# Side-chain changes in a minibinder against a SnoaL-like protein

An arginine on a loop marked the binding site of this SnoaL-like protein from Pseudomonadota, beside helices bearing leucine, valine and alanine side chains. All structures and binding outcomes described here were computed, and none was measured experimentally.

Target sequence: MRPLLVATGLALAGSAWAQSGKLPADAVDGFHAALKRKDTGAALSHLDRGLVVFEFGTMDATVEAYALSHLPSDIDMAAVSDWKLQARRLGGSGNERWVLSTYRVTGKLPNGREIDQVTLETAIVRRVGDSFRIVHLHWSSDKSDFQSWAQAQQQRPAP

Starting minibinder, 64 residues: SDELLKEYSAGLIDIVMENPNKSPEKIMELLRKYYEEVMKEYGQDPEFKRRAKELLERFLKLFQ

The two are predicted to dock like this:
């Protein structure tokens, strides 16, 4: 008795699926694409309800905290920059996977300052149905001027 | 109480996360309707009402 379980029709690469979150890295790439186009709803749709984010030496312990604190500034940062993937490693097993990415991040800030940095990203993703959602993000960078600009954006008083 | 505000906050984020294909205007409408329904039951507590309205406005700002 031989099982004929062949992964036929599942060997798609670089398709529109990348933004649906069907593969572990698709959730990460879909999230970044949503940030770049300033689509708050789409960005949040790639996140798990149990999300924790580490960035800039701080922790957003819930998705609500992230949405109300760093998400707007992460959108602003993505909108003015280009994130070129330099290296990626995938791992984990079953329903919890990890995606480790190195980006070169370049751009020009609204104040005219040019940014050219390396950003390291740890993403942990969890399968929900037939797609993955991000349950943890951690960013760090080799330079602080983009971070300093982003933190100044968060400290502006709201009307 | 803080627990009620946390549950209300979770309701706001659930609306956003459950409607990724809706327009910003539609999402804002759903958030306001949820606020109104919560205020029907809990709006007699003035501190909760103040905090809940502030939280609603922060969420609406995400779509403006």
């Amino acid at each position: 008795m031989r099982p004929l379980l062949v992964a036929t029709g599942l060997a798609l690469a670089g398709s529109a699926w990348a933004q649906s979150g069907k593969l572990p890295a698709d959730a990460v790439d879909g999230f970044h694409a949503a940030l770049k186009r300033k689509d708050t709803g789409a960005a949040l749709s790639h996140l798990d309800r149990g999300l924790v984010v580490f960035e800039f030496g701080t922790m957003d312990a819930t998705v609500e905290a992230y949405a109300l604190s760093h998400l707007p500034s992460d959108i602003d940062m993505a909108a003015v920059s280009d994130w070129k993937l330099q290296a990626r490693r995938l791992g984990g097993s079953g329903n919890e996977r990890w995606v480790l990415s190195t980006y070169r991040v370049t751009g020009k800030l609204p104040n005219g300052r040019e940014i050219d940095q390396v950003t390291l990203e740890t993403a942990i993703v969890r399968r929900v149905g037939d797609s993955f959602r991000i349950v943890h993000l951690h960013w760090s960078s080799d330079k602080s001027d983009f971070q300093s600009w982003a933190q100044a954006q968060q400290q502006r008083p709201a009307p | 109480s803080d627990e009620l505000l946390k549950e209300y906050s979770a309701g706001l984020i659930d609306i956003v996360m459950e409607n990724p294909n809706k327009s910003p205007e539609k999402i804002m409408e759903l958030l306001r309707k949820y606020y109104e329904e919560v205020m029907k039951e809990y709006g007699q507590d003035p501190e909760f009402k103040r905090r809940a309205k502030e939280l609603l406005e922060r969420f609406l700002k995400l779509f403006q």

That arginine, target Arg49, formed a salt bridge with Asp14 in the binder's first helix. From the same helix, Ile13, Val16 and Met17 lay against the target, as did Pro20 in the following loop. The binder's third helix contributed Arg58, Phe59, Leu62 and Phe63. Each mutant was made from, and compared with, the best design so far, called the baseline.

1. Pro20Gly replaced the binder's loop proline, which rested on target Ser45. The predicted outcome was tighter binding than the starting design, and this mutant became the baseline. Gly20 only grazed target Gly41, Ala42 and Ser45. Glycine has no side chain and allows backbone angles forbidden to proline, so it probably let the loop settle more comfortably against the target helix.

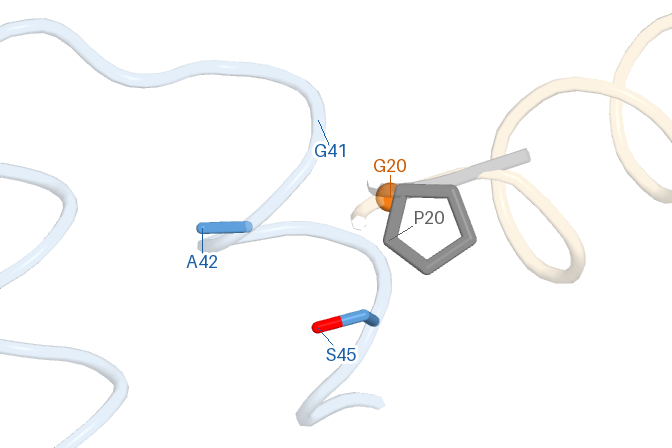
Pro20Gly near target Gly41, Ala42 and Ser45, with the old residue in gray, the new in orange and the target's residues in blue. Dashes in these pictures mark polar contacts in a single prediction; the text follows the consensus of the predictions, so the two can differ.

2. Arg58Val shortened a third-helix side chain that lay against target Leu68. Carrying this change, the binder was predicted to bind worse than the baseline. Val58 still touched Leu68, but binder Ile13 lost its contact with target Val63. Valine's shorter reach and poorer fit to helical geometry may have altered how the binder sat.

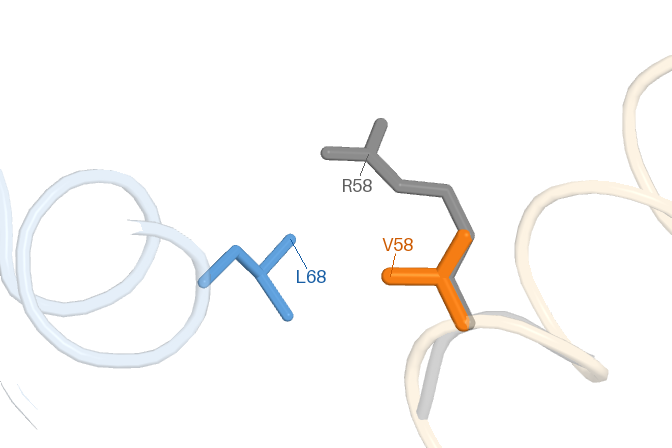
Arg58Val beside target Leu68, with the old binder superimposed on the new pose.

3. Val16Ile added a carbon to a first-helix residue in contact with target Leu44. This variant was modelled as a stronger binder and became the baseline, retaining Gly20. Ile16 kept the Leu44 contact, binder Met17 now reached that leucine too, and Gly20 formed a backbone-to-backbone hydrogen bond with target Ala42. Fuller hydrophobic packing apparently helped seat both helix and loop.

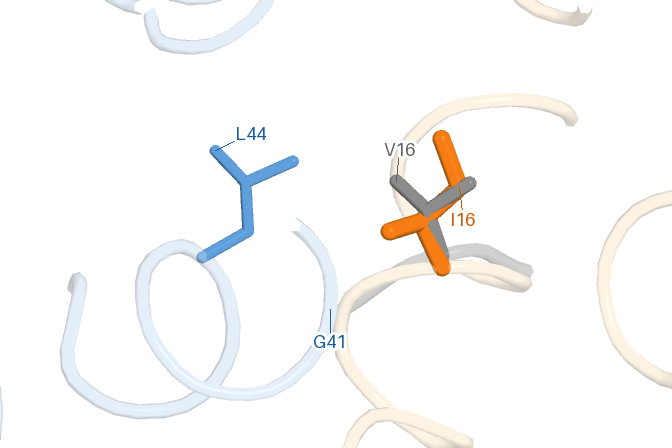
Val16Ile with target Gly41 and Leu44.

4. Ile13Tyr placed an aromatic ring where the first helix met target Val63 and Glu64. With this change built in, the target was expected to find the binder a far looser partner. Tyr13 additionally reached target Leu44, Arg49 and Ala67, but binder Met17 lost target Leu47 and Val63. The ring probably crowded its neighbor one turn along the helix, a cost that its own contacts could not repay.

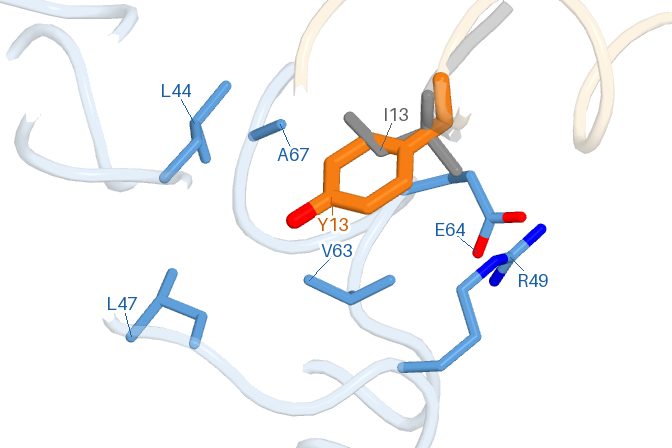
Ile13Tyr among target Leu44, Leu47, Arg49, Val63, Glu64 and Ala67.

5. Ile13Val trimmed a carbon from the same isoleucine beside target Val63 and Glu64. The change could be regarded as neutral for predicted binding, and the baseline kept Ile13. Valine preserved both contacts, suggesting that isoleucine's extra carbon brought no net benefit.

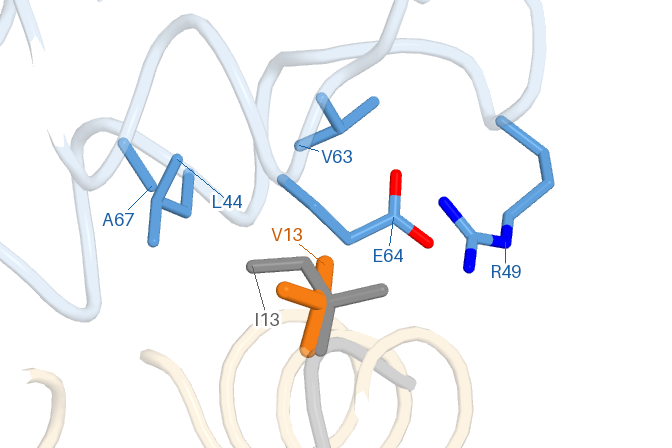
Ile13Val with target Val63, Glu64 and nearby residues.

6. Met17Val altered the first-helix residue that spanned target Leu44, Leu47, Asp48, Arg49 and Val63. The computed outcome was much looser binding than the baseline. Val17 merely brushed target Leu44, Ser45 and Arg133. A short, branched side chain seemed unable to reach the surface that the long, flexible methionine had covered.

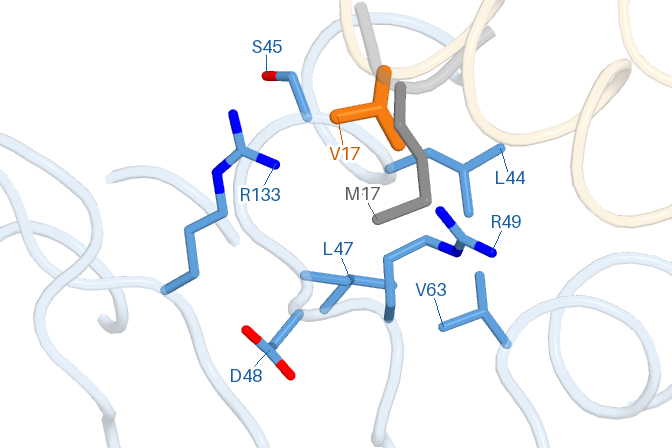
Met17Val with target Leu44, Ser45, Leu47, Asp48, Arg49, Val63 and Arg133.

7. Gly20Val added a side chain to the loop residue whose backbone bonded to target Ala42. Carrying it, the binder was predicted to bind far worse than the baseline. Val20 pressed against target Gly41 and Ser45, the Ala42 hydrogen bond disappeared, and binder Ile16 and Met17 both lost target Leu44. The added bulk probably propped this end of the helix away from the target.

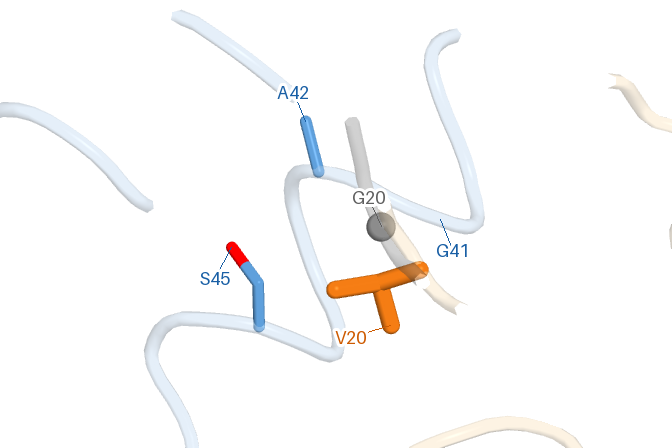
Gly20Val beside target Gly41, Ala42 and Ser45.

8. Ile13Leu moved the branch point of the side chain touching target Val63 and Glu64. This variant was modelled as a much weaker binder than the baseline. Leu13 kept both contacts, while binder Met17 lost target Asp48. Leucine's forked end may have fitted poorly in a confined space, although the contacts alone did not explain so large a penalty.

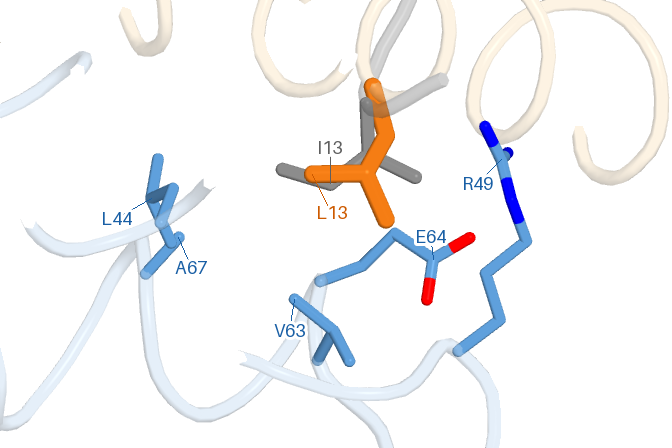
Ile13Leu among target Leu44, Arg49, Val63, Glu64 and Ala67.

9. Ala10Ile enlarged a first-helix residue that only skimmed target Arg49 and Glu64. With this change in place, the target was expected to find the binder an essentially unchanged partner, and Ala10 stayed. Ile10 made the same glancing contacts, the binder shifted, and its Met17 lost target Leu47 and Arg49. Extra hydrophobic surface presumably had little to gain beside these charged residues.

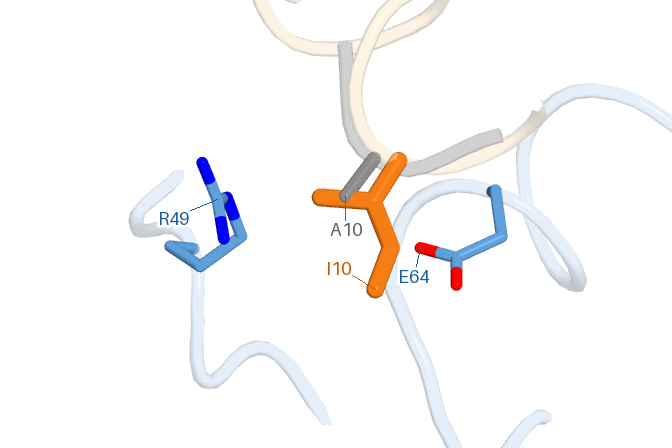
Ala10Ile near target Arg49 and Glu64.

10. Leu62Tyr replaced a third-helix leucine that touched target Thr40 and Ala67 and hydrogen-bonded to Thr40 through its backbone. The change amounted to a downgrade in predicted binding. Tyr62 met target Thr40, Leu71, Pro72 and Ile75 and bonded to the backbone of Ala67, but the Thr40 hydrogen bond was gone. Accommodating the ring may have displaced the binder's backbone from a more favorable position.

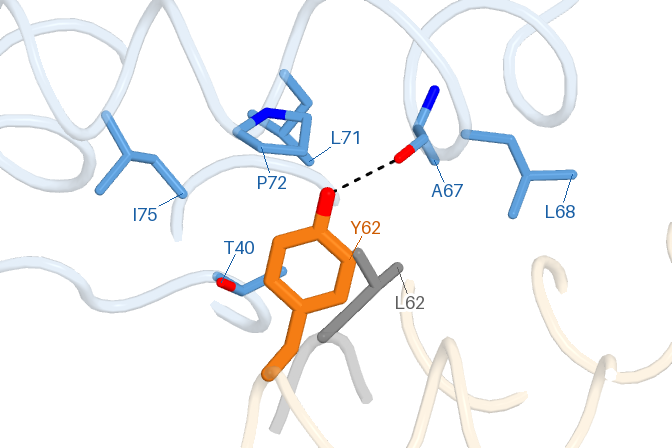
Leu62Tyr with target Thr40, Ala67, Leu68, Leu71, Pro72 and Ile75.

11. Ala10Glu put a negative charge where alanine had lightly touched target Arg49 and Glu64. The predicted outcome was binding on par with the baseline, so the change was not kept. Glu10 lay along Arg49 and formed a salt bridge with it, but also came close to the negatively charged Glu64. Attraction and repulsion may have roughly cancelled.

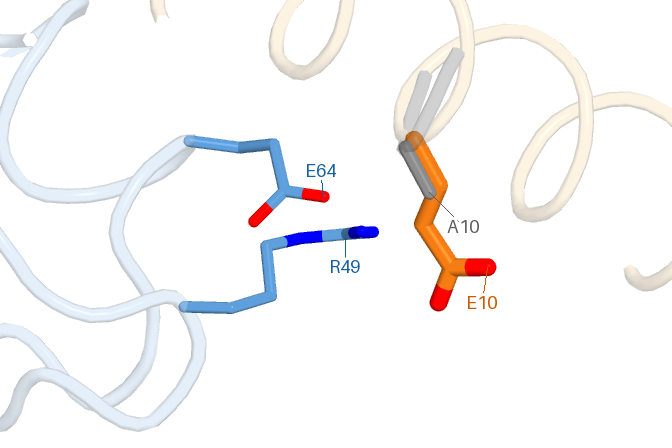
Ala10Glu near target Arg49 and Glu64.

12. Gly20Ser gave a small polar side chain to the loop residue that hydrogen-bonded to target Ala42. Carrying this change, the binder was computed to bind worse than the baseline. Ser20 touched target Gly41, but the Ala42 bond was lost. The penalty was milder than valine's, consistent with a close approach in which even a small side chain got in the way.

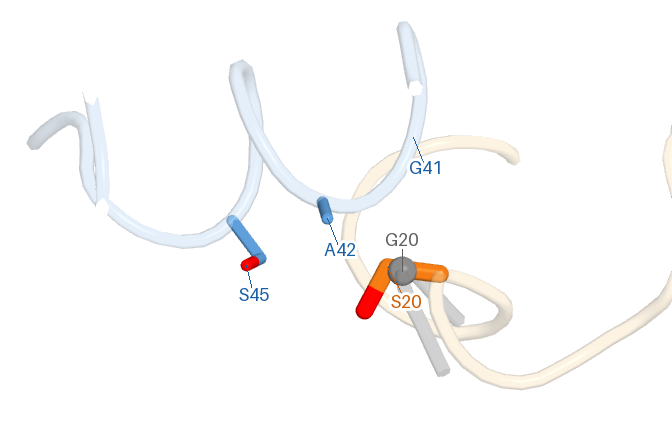
Gly20Ser beside target Gly41, Ala42 and Ser45.

13. Asp14Pro replaced the first-helix aspartate that paired with target Arg49. This variant was predicted to be a weaker binder than the baseline. Pro14 touched the arginine but could form no salt bridge. Proline also lacks the amide hydrogen used in helical hydrogen bonding, so lost charge and helix strain could both have contributed.

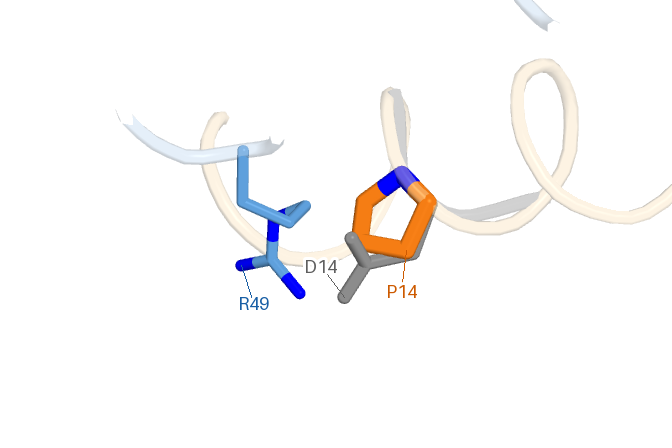
Asp14Pro beside target Arg49.

14. Lys61Arg exchanged one positive residue for another at a third-helix position with no persistent target contact. With this change built in, the target was expected to hold the binder about as tightly as before, and Lys61 stayed. Arg61 likewise found no lasting partner, which probably explained the lack of effect.

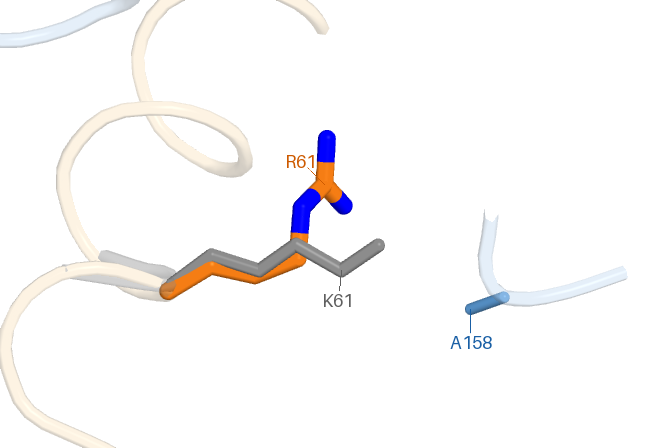
Lys61Arg with target Ala158.

15. Glu57Asn removed a negative charge from another third-helix residue that made no consistent contact with the target. The change counted as neutral for modelled binding and was not carried forward. Asn57 also stayed clear of the interface, suggesting that charge here mattered little to the target.

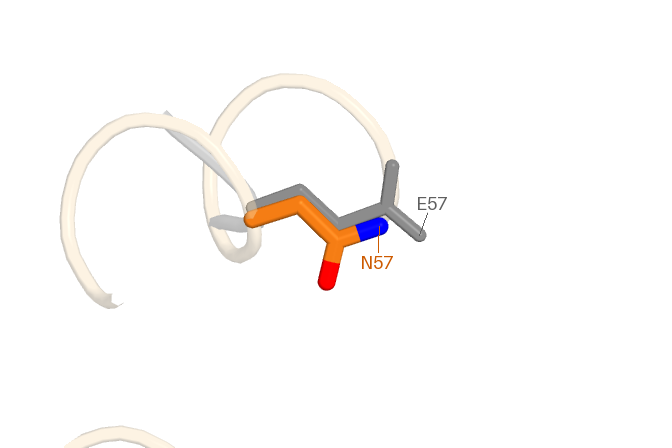
Glu57Asn, with no target residue near enough to be drawn.

16. Met17Tyr substituted a rigid ring for the methionine nestled among target Leu44, Leu47, Asp48, Arg49 and Val63. The predicted outcome was far looser binding than the baseline. Binder Tyr17 touched target Trp17, Leu47 and Arg49 and hydrogen-bonded to the Leu47 backbone. However, the binder shifted, its Ile13 left target Val63, and its Gly20 lost the bond to target Ala42. The ring apparently fitted only by disturbing the surrounding interface.

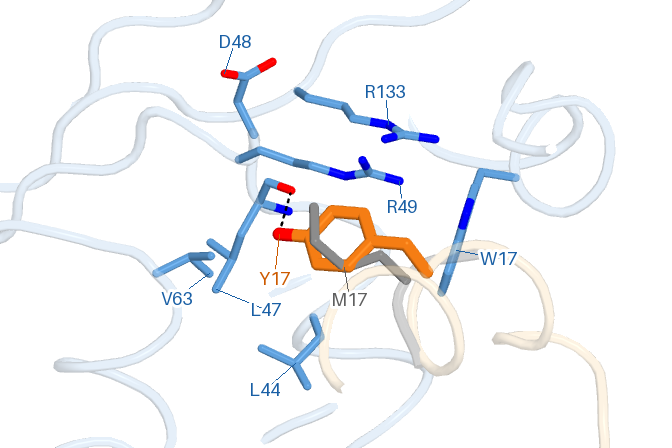
Met17Tyr with target Trp17, Leu44, Leu47, Arg49 and Val63, the old binder being superimposed on the new pose.

17. Leu62Ala cut back the third-helix side chain that rested on target Thr40 and Ala67. Carrying it, the binder was expected to bind much worse than the baseline. Ala62 retained the Thr40 contact and backbone hydrogen bond but no longer reached Ala67, and binder Gly20 lost its bond to target Ala42. Leucine's nonpolar bulk therefore seemed important in its own right.

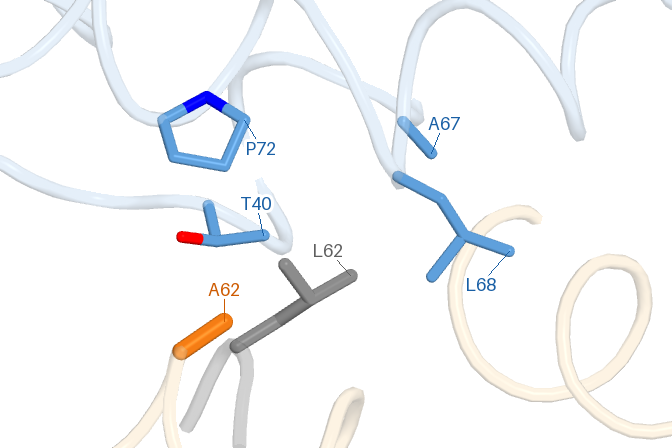
Leu62Ala with target Thr40, Ala67, Leu68 and Pro72.

18. Ile13Ala left only a methyl group where isoleucine had met target Val63 and Glu64. This variant was predicted to be a stronger binder and became the baseline. Ala13 kept only the Glu64 contact, and the binder shifted: its Ala10 backbone gained a hydrogen bond to target Arg49, while its Met17 lost target Leu47. Since valine had been neutral and leucine and tyrosine very costly, the likely explanation was limited room, with alanine small enough to let the helix reseat.

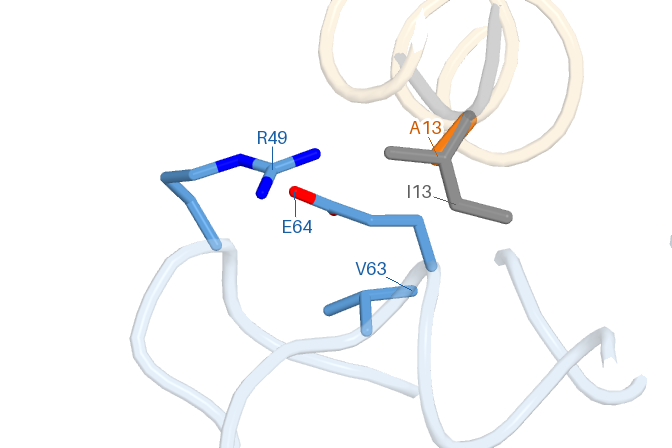
Ile13Ala with target Arg49, Val63 and Glu64, the old binder being superimposed on the new pose.

The best design overall was Ile13Ala/Val16Ile/Pro20Gly. It was predicted to bind far better than the starting design, and its interface was modelled with confidence.

Final sequence: SDELLKEYSAGLADIIMENGNKSPEKIMELLRKYYEEVMKEYGQDPEFKRRAKELLERFLKLFQ

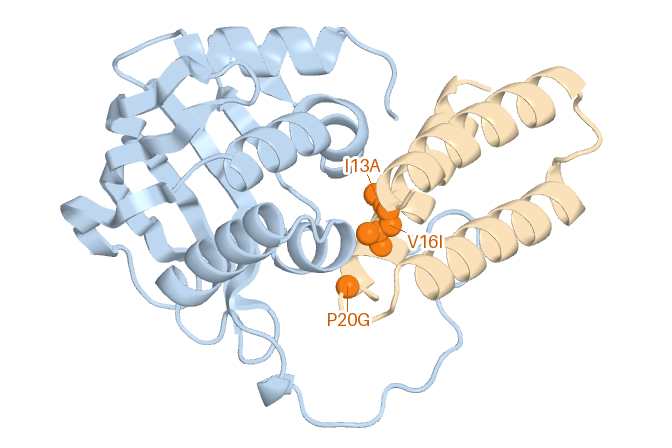
The final complex, with the target in pale blue, the binder in pale orange and the Ile13Ala/Val16Ile/Pro20Gly changes as orange spheres.

Against this target, the predictions favored a binder that combined well-fitted hydrophobic side chains with small residues at points of close approach. In the first helix, they favored Ile16 against target Leu44, a flexible Met17 across target Leu44, Asp48, Arg49 and Val63, and an acidic Asp14 paired with Arg49. In the third helix, they favored Leu62 against target Thr40 and Ala67, and the long Arg58 over valine at target Leu68. Binder position 13 did best as alanine, and position 20 as glycine, whose backbone could bond to target Ala42.

Other contacts in the final model went untested. Binder Phe59 met target Glu64 and Leu68, and binder Phe63 met target Thr40. Near the target's amino terminus, its Leu4 touched binder Leu4, Glu7 and Tyr42, and its Leu5 touched binder Tyr34 and Glu37.

The changes tried at binder positions 10, 57 and 61 made little predicted difference. The predictions disfavored leucine or tyrosine at 13, proline at 14, and proline, serine or valine at 20. At 17 and 62, they disfavored both shorter side chains and tyrosine, even where the ring made new contacts.